Swaps in a minibinder against a LuxR family regulator

The target is a LuxR family transcriptional regulator from Rhodobacterales.

Target sequence: MSGAATATFHVHIVDDDDGVRRALIRLVSSAKFDARGHADAEAFLGEFDPALPGCAILDMYLPKLNGFDLQQEIAAIAPNYPVLFLTGRGDIGMGVKAMKEGAFDFLTKPVQSEKLLATLAAAKTQVEETLTAARDAARYEERHQSLTPREVEVLAAVVDGNLNKQIAHDLGLAEKTVKVHRARVMKKMGLRSIADLVRASITKRIDEP

Starting binder, 65 residues: MTKEKRIEMLIRGFKENLKFSLQYIEAVRKFSSGKRARKIIAEILQQARQDAQRFLRVLKRILSE

Folding the sequences together gives this model.
Amino acid sequence: MSGAATATFHVHIVDDDDGVRRALIRLVSSAKFDARGHADAEAFLGEFDPALPGCAILDMYLPKLNGFDLQQEIAAIAPNYPVLFLTGRGDIGMGVKAMKEGAFDFLTKPVQSEKLLATLAAAKTQVEETLTAARDAARYEERHQSLTPREVEVLAAVVDGNLNKQIAHDLGLAEKTVKVHRARVMKKMGLRSIADLVRASITKRIDEP
Amino acid sequence: MTKEKRIEMLIRGFKENLKFSLQYIEAVRKFSSGKRARKIIAEILQQARQDAQRFLRVLKRILSE
Repeated sequence: MSGAATATFHVHIVDDDDGVRRALIRLVSSAKFDARGHADAEAFLGEFDPALPGCAILDMYLPKLNGFDLQQEIAAIAPNYPVLFLTGRGDIGMGVKAMKEGAFDFLTKPVQSEKLLATLAAAKTQVEETLTAARDAARYEERHQSLTPREVEVLAAVVDGNLNKQIAHDLGLAEKTVKVHRARVMKKMGLRSIADLVRASITKRIDEP
Repeated sequence: MTKEKRIEMLIRGFKENLKFSLQYIEAVRKFSSGKRARKIIAEILQQARQDAQRFLRVLKRILSE
């Protein structure tokens, strides 16, 4: 199978404690992620490339720009970029606030290796699903452009769940003609079932978590 | 990284997200009509509004630093 399945997932670790940062880099690298450490928000932002698949692990307290403010900046740049917080016991309220503002998760210190790695795997899966959905939408649009205006009308009615009889009535067509248009739509869209057509036409949007 | 560079990244990200939202709205309008389409478009617009609000909050914070 293609090498696309081996695309690197970048894990940025932002923590001003050198020991914690190095320990996390070792742990994350052992799970075959590309781990990169940063001592503060400015260092991270200087290396952050929102076009690359990845996530950020943020300490709640960072010098100058706290973890919550950094999370908001990441979200404003790339709203689907997963952010995971590491919180101390007294910071749980901030972790809850960060979740309400769209953070992927938070973990309490000291960090359990198994929990961190499971959370990173989940973040990677979410990023991969988002990328797949965007790719599918682009391909759907390309095929949609090959439809005639009448076929577009029939497609829209099918996606809305209308029966051939209803479509024929609404468009002023014979039911036989609707069946012909429907068959042409399915062929041009390259889909085998109405369920697949509906799913593809209403697939995930940018407001998905 | 300078304030100017951070603002540039912010603007680029916002432009890309808005472009994506508009492309999805246009795709839904082409594929679908009726109640289902209106619901999806409303959800896309609500997310775009939240993205714009966040963009403005973050921009204001950077400018006040």

Nothing here was measured in a laboratory: all structures and binding effects are computational predictions.

Step 1. Q: In the binder, M1 rests against target L45 and G46, loop residue G34 grazes target D160, and R54 in helix 2 hydrogen-bonds to target Q72 while lying over A75 and A76. Does M1W+G34H+R54S hurt binding?

A: Yes, it is predicted to hurt badly, and no reliable complex emerges. Serine is probably too short to replace the arginine, though added bulk at the other positions could also matter. The starting design remains the current lead.

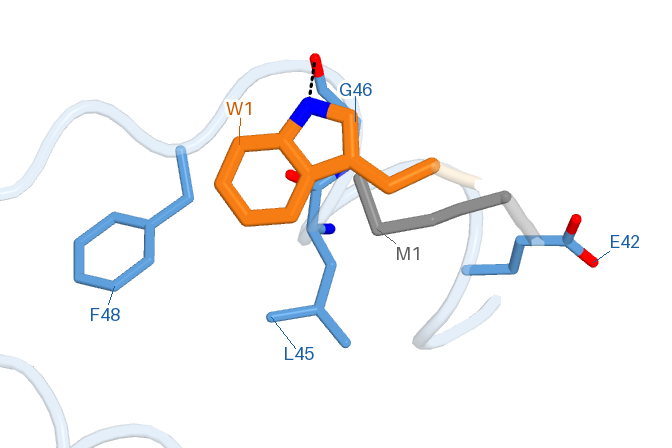
M1W near target L45, G46 and F48, with the old side chain gray, the new one orange and target residues blue. Throughout, dashed lines are the polar contacts of just the one model drawn; the text follows the consensus of the predictions, so the two can differ.

Step 2. Q: In binder helix 1, K30 forms a salt bridge with target E141, and F31 contacts target Y140, H144, L155 and S201. Binder E43 has no steady partner. Does K30R+F31L+E43D impair binding?

A: No, predicted binding improves, and this becomes the current lead. R30 keeps the bridge and adds target H144, perhaps helped by its broad, flat tip. L31 meets target Y140, L155 and V159 and makes a backbone hydrogen bond with A156. D43 brushes target R205, which binder Y24 releases. No swap can be credited alone.

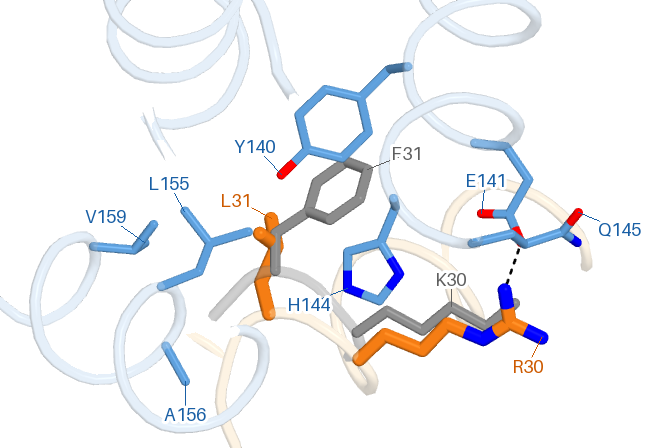
F31L and K30R near target Y140, E141, H144, L155 and V159.

Step 3. Q: Binder E26 in helix 1 and D51 in helix 2 lack steady partners, while L31 sits against target Y140, L155 and V159. Is E26R+L31Q+D51N worse at binding than the current lead?

A: No, it is predicted to be better, and all three swaps carry forward. R26 just reaches target E141, Q31 contacts target Y140 and S201, and N51 settles against target P79, although binder I40 loses target I206. Shedding negative charge may suit a surface with acidic residues such as E141.

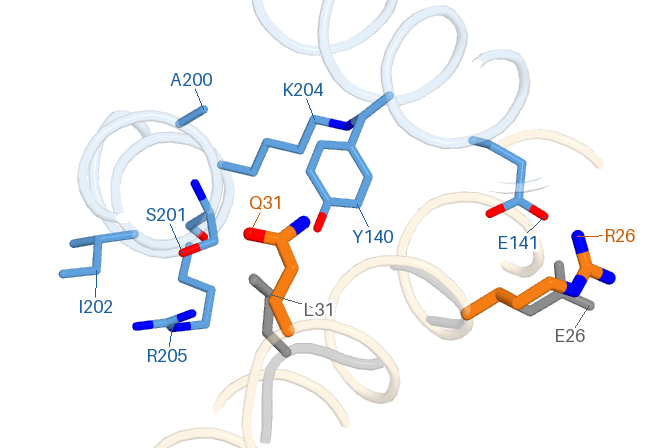
L31Q and E26R near target Y140, E141 and S201, with the old binder overlaid on the new pose.

Step 4. Q: Binder N17 in helix 1 hydrogen-bonds to the backbone of target I77 and touches P79. Binder R30 engages target E141 and H144, and I62 grazes target E73. After N17L+R30E+I62D, how well does the binder bind?

A: Probably far less well, since no dependable pose is found, so the swaps are dropped. Leucine's side chain cannot hydrogen-bond, and both new acids would lie near target glutamates. Any of these changes could contribute.

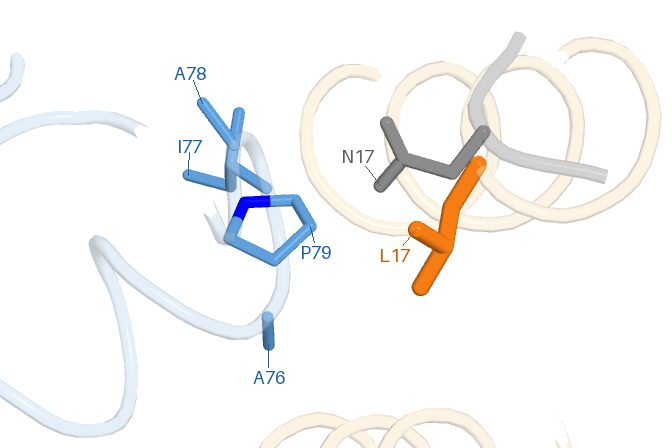
N17L near target I77 and P79, with the variant overlaid on the earlier pose.

Step 5. Q: Binder N17 contacts target I77 and P79, Q31 contacts target Y140 and S201, and N51 contacts target P79. Does N17Y+Q31K+N51H bind more tightly than the current lead?

A: No, it is predicted to bind less tightly and is set aside. The binder shifts: Y17 keeps target P79 but loses the hydrogen bond to I77, K31 moves to target I206, and H51 touches target A76 and P79. Larger residues around P79 may displace the binder, but the lysine could also be responsible.

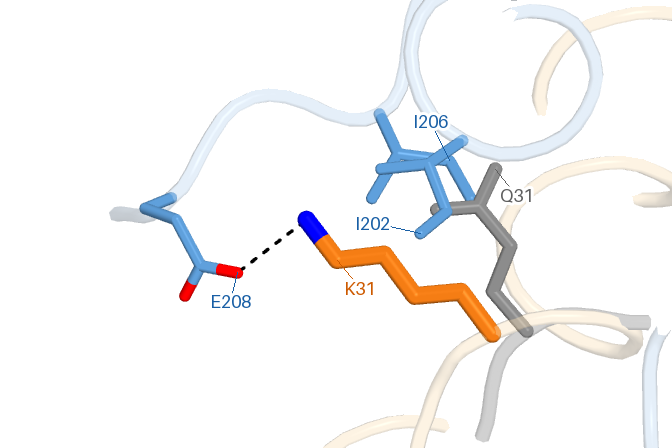
Q31K near target I202, I206 and E208, with the old binder overlaid on the new pose.

Step 6. Q: Binder R30 forms a salt bridge with target E141 and a hydrogen bond with H144, while R36 in helix 2 skims target I206. How does R30Y+R36K compare with the current lead?

A: It probably outperforms it, and becomes the current lead. In a shifted pose, Y30 lies against target Y140, H144, L155 and V159 and hydrogen-bonds to H144. Binder R26 now supplies the bridge to target E141, and K36 has no steady contact. Tyrosine plausibly suits this partly nonpolar patch, though its effect is not isolated.

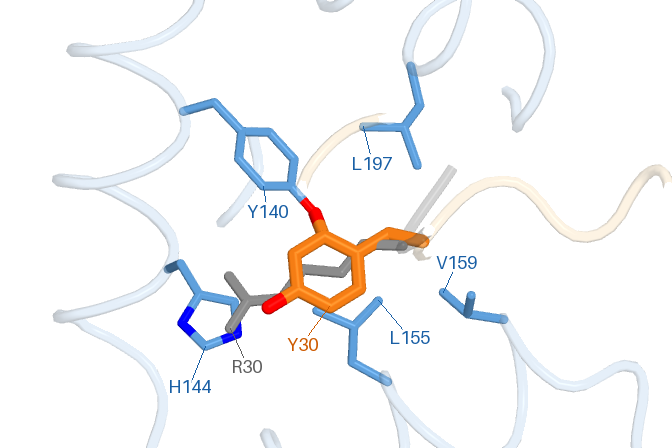
R30Y near target Y140, H144, L155 and V159, with the old binder overlaid on the new pose.

Step 7. Q: The binder's last residue, E65, makes only glancing contact with target L65. Does E65I hurt binding?

A: Yes, it hurts predicted binding, so E65 stays. The isoleucine finds no steady partner. Glutamate may simply suit an exposed chain end better, but the contacts do not explain the drop.

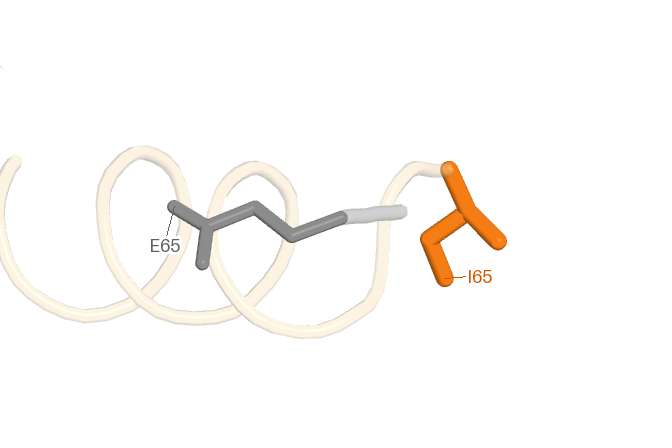
E65I, with the old binder overlaid on the new pose and no target residue close enough to draw.

Step 8. Q: Binder N17 contacts target I77 and P79, and binder R54 hydrogen-bonds to target Q72 while covering A75 and A76. Does N17L+R54K impair binding?

A: Yes, severely in the prediction, which yields no trustworthy complex; neither swap is kept. Lysine preserves the charge but lacks arginine's flat, hydrogen-bonding head. Both N17L and a replacement of R54 appeared in earlier large losses, so either could be the cause.

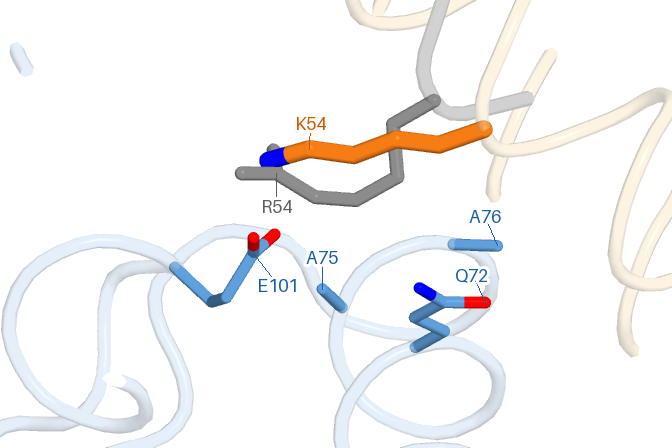
R54K near target Q72, A75 and A76.

Step 9. Q: Binder Q23 in helix 1 lightly touches target A137, A138 and E141. Is Q23L worse at binding than the current lead?

A: No, it is predicted to be better, and takes over as the current lead. L23 nestles against target A138 and E141. Binder A27 gains target A137, and Y30 gains target M189 and a hydrogen bond to E141, while binder M1 and I40 lose target G46 and I202, respectively. Leucine likely fits this alanine-rich surface better than a polar amide does.

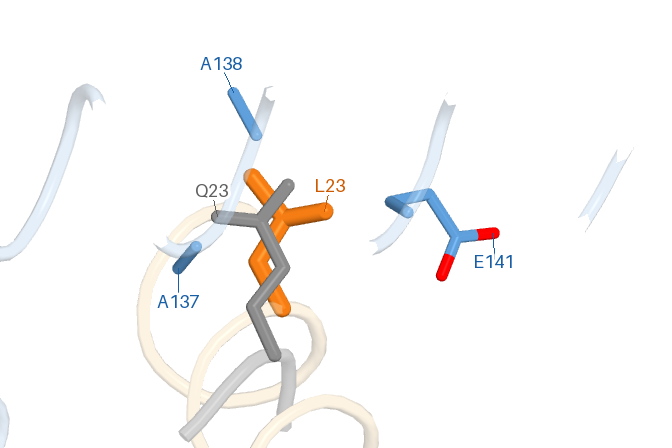
Q23L near target A137, A138 and E141.

Step 10. Q: Binder Y24 in helix 1 now covers target A133, A134 and A137. In helix 2, V58 contacts target Q72, E73 and A76, and R61 forms salt bridges with target D69 and E73. After Y24W+V58N+R61N, how well does the binder bind?

A: Probably much less well, with no credible pose, and the current lead stands. The asparagines remove a nonpolar contact and a positive charge from the same acidic target helix, a plausible cause, though tryptophan may add to the loss.

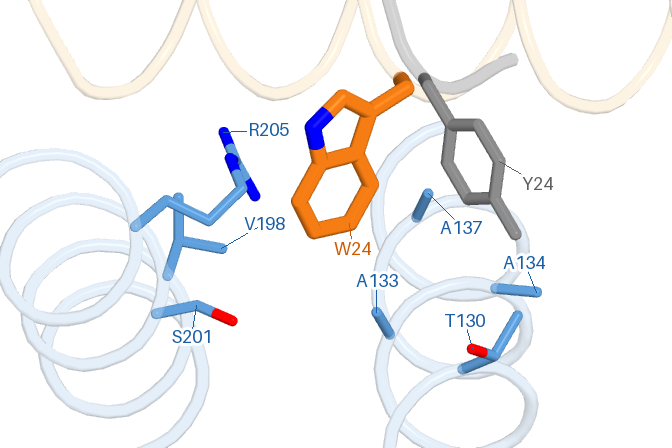
Y24W near target A133, A134 and A137.

Step 11. Q: Binder Y30 contacts target Y140, H144 and M189 and hydrogen-bonds to E141 and H144. Binder K60 in helix 2 has no steady partner. Does Y30E+K60E bind more tightly than the current lead?

A: No, less tightly by prediction, so it is discarded. E30 manages a hydrogen bond to target Y140, and E60 remains unengaged. Binder L23, Y24 and A27 each lose contact with a target alanine. Trading the ring for an acid near target E141 probably loosens helix 1, although K60E may contribute.

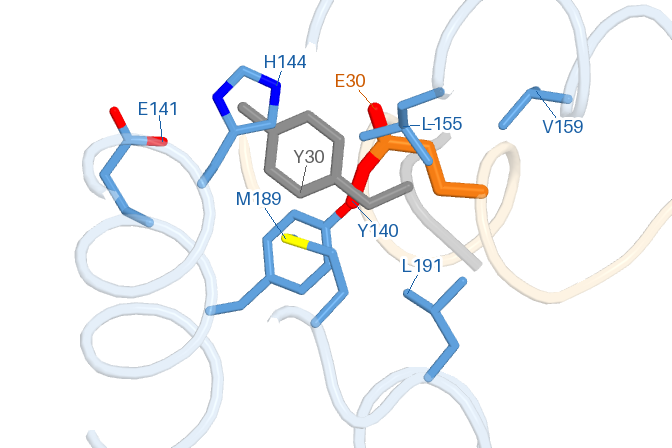
Y30E near target Y140, E141, H144 and M189.

Step 12. Q: Binder L10 in helix 1 rests on target A76. How does L10Y compare with the current lead?

A: It probably underperforms by a wide margin, and L10 stays. This swap alone leaves no reliable binding arrangement. The space over target A76, shared with binder R54 and V58, is likely too tight for tyrosine.

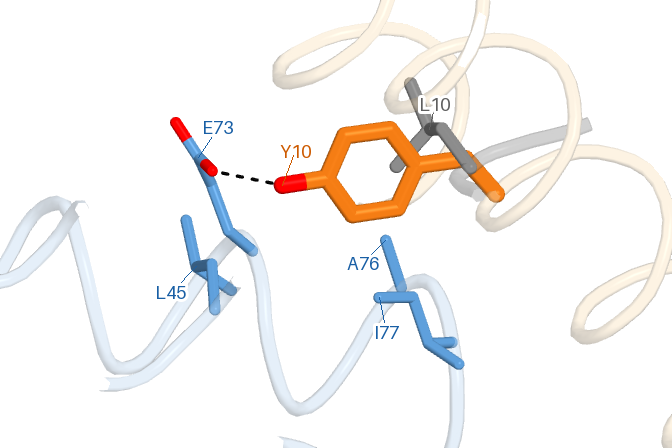
L10Y near target L45, E73, A76 and I77.

Step 13. Q: Binder K39 and A52, both in helix 2, make no steady contact with the target. Does K39R+A52N hurt binding?

A: Yes, predicted binding suffers, and the pair is dropped. Neither new residue engages the target, and binder Q47 even gains target I202, so the contacts offer no explanation. Asparagine favors helices less than alanine does, which might weaken the binder's fold.

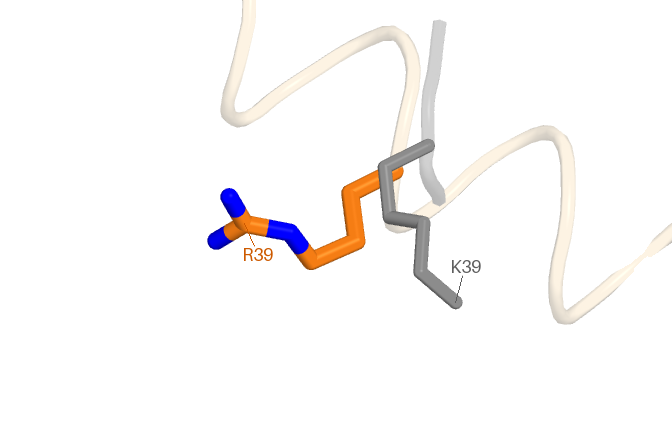
K39R, with no target residue close enough to draw.

Step 14. Q: Binder R6 in helix 1 contacts target L45 and forms a salt bridge with E73. Binder Q31 now touches target Y140 and L191, and F55 in helix 2 grazes target A76. Does R6N+Q31L+F55A impair binding?

A: Yes, predicted binding is heavily impaired, with no convincing complex, and nothing carries forward. L31 was part of the gain in step 2, albeit in an earlier pose. Suspicion therefore falls more on the lost salt bridge or on F55A, which may hollow out the binder's core.

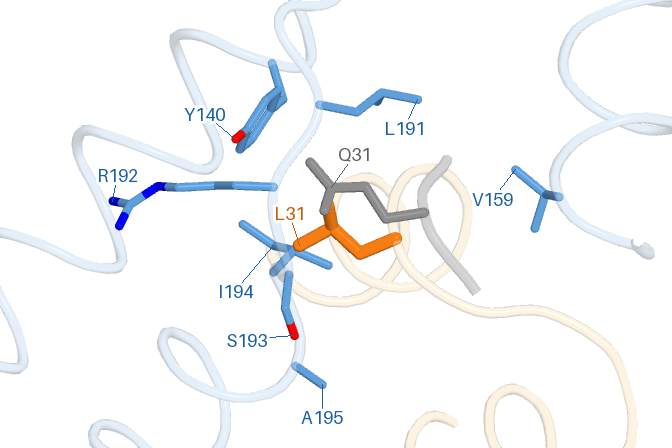
Q31L near target Y140, V159 and L191, with the variant overlaid on the earlier pose.

Step 15. Q: Binder Y24 lies across target A133, A134 and A137. Is Y24W on its own worse at binding than the current lead?

A: Yes, it is predicted to be worse, so Y24 stays. W24 trades target A134 for R205. Binder Y30 loses target M189 and its hydrogen bond to E141, and binder S33 loses its hydrogen bond to target D160. The larger ring probably disturbs the seating of helix 1. This loss is milder than step 10's, suggesting that V58N, R61N or both mattered there.

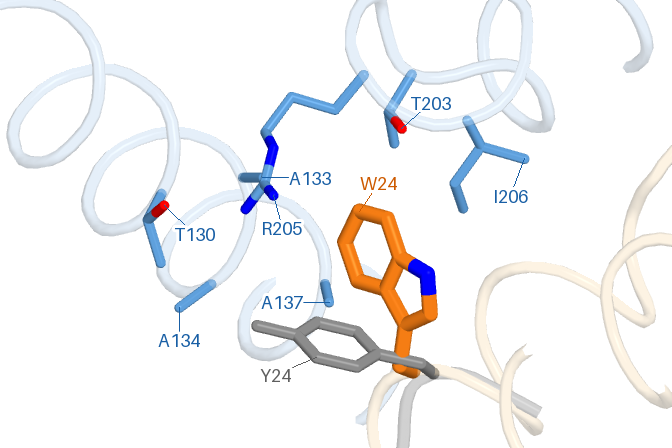
Y24W near target A133, A134, A137 and R205.

Step 16. Q: Binder F55 only just reaches target A76. After F55Y, how well does the binder bind?

A: Probably about as well as before, and the current lead is unchanged. Y55 makes the same faint contact, while binder A27 loses target A137 and Y30 loses its hydrogen bond to target H144. Keeping the ring likely preserves this position's role, with the hydroxyl adding little.

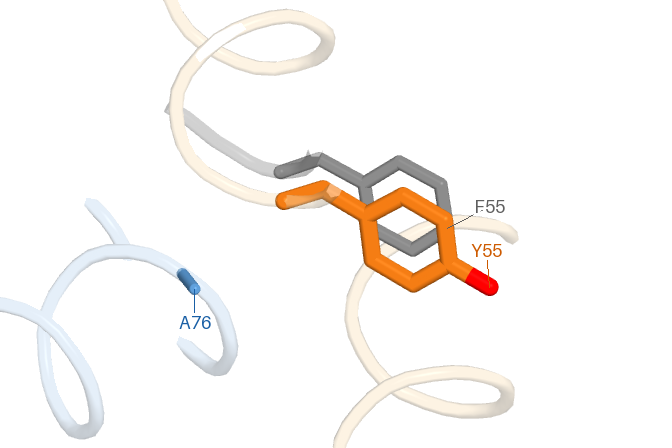
F55Y near target A76.

Step 17. Q: Binder L23 fits against target A138 and E141, and binder E65 brushes target L65. Does L23I+E65A bind more tightly than the current lead?

A: No, it is expected to bind less tightly and is not kept. I23 contacts target A137 instead, and A65 has no steady partner. Binder A27 loses target A137, and S33 loses its hydrogen bond to target D160. Isoleucine's branching near the backbone may fit poorly, but replacing E65 was costly by itself in step 7.

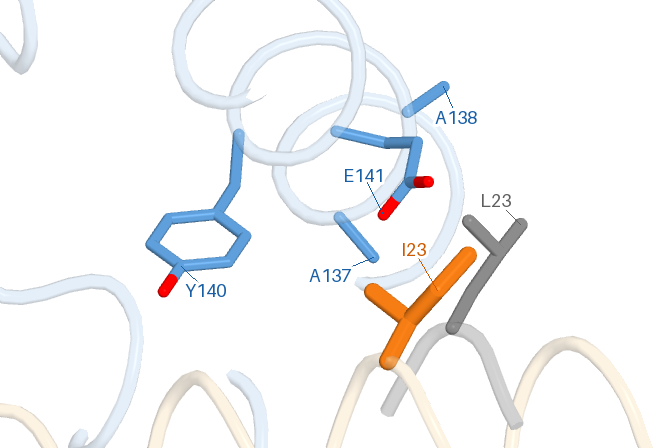
L23I near target A137, A138 and E141.

Step 18. Q: Binder L23 contacts target A138 and E141, and Y24 covers target A133, A134 and A137. Binder loop residue S33 hydrogen-bonds to target D160 and the backbone of V159. How does L23F+Y24N+S33Y compare with the current lead?

A: It probably falls far short, and is dropped. The binder shifts, with F23 against target A137 and E141, N24 unengaged, and Y33 touching target D160 without serine's hydrogen bonds. Binder Q31 gains target I202, but A27 and Y30 lose contacts. Uncovering the alanines and crowding the loop are both plausible causes.

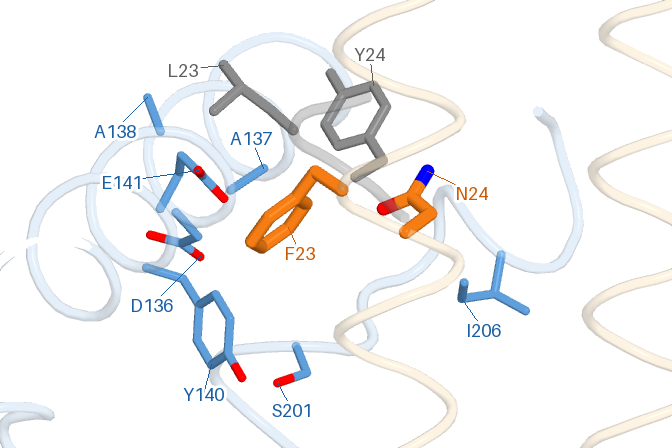
L23F and Y24N near target A137, A138, Y140 and E141.

The best design overall comes from step 9. It carries Q23L+E26R+K30Y+F31Q+R36K+E43D+D51N relative to the start and is predicted to bind far better, with a confidently modelled interface.

Final sequence: MTKEKRIEMLIRGFKENLKFSLLYIRAVRYQSSGKKARKIIADILQQARQNAQRFLRVLKRILSE

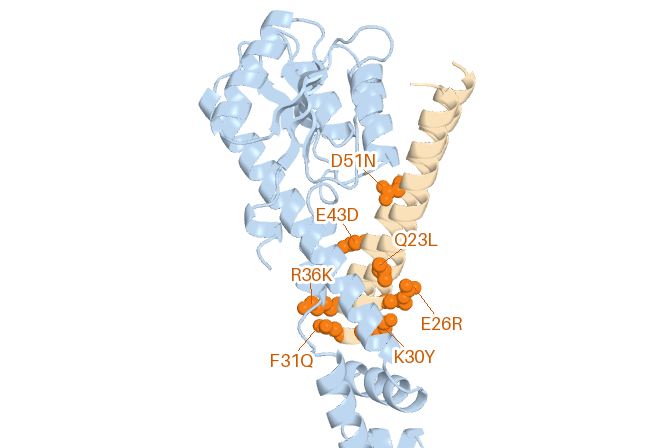
The whole final complex, with the target pale blue, the binder pale orange and side chains that differ from the start as orange spheres.

The predictions favor a binder that holds two regions of this target. Around target D69 to P79, they favor arginines at binder positions 6, 54 and 61 to meet D69, Q72 and E73, compact nonpolar L10 and V58 over A76, and small amides at 17 and 51 beside P79. Apart from L10, these preferences rest on combined swaps.

Along target A133 to H144, they favor binder L23 and Y24 over the alanines, R26 opposite E141, Y30 offering both a ring and a hydroxyl, and Q31 beside Y140. Small, polar S33 ties the binder's loop to target V159 and D160. Single swaps support L23 and Y24 most directly.

The predictions argue against larger rings at binder positions 10 and 24 and, less certainly, against an acid at 30 or the removal of N17 or the arginines above. Position 55 accepts phenylalanine or tyrosine, and even a lightly engaged residue such as binder E65 can be costly to replace.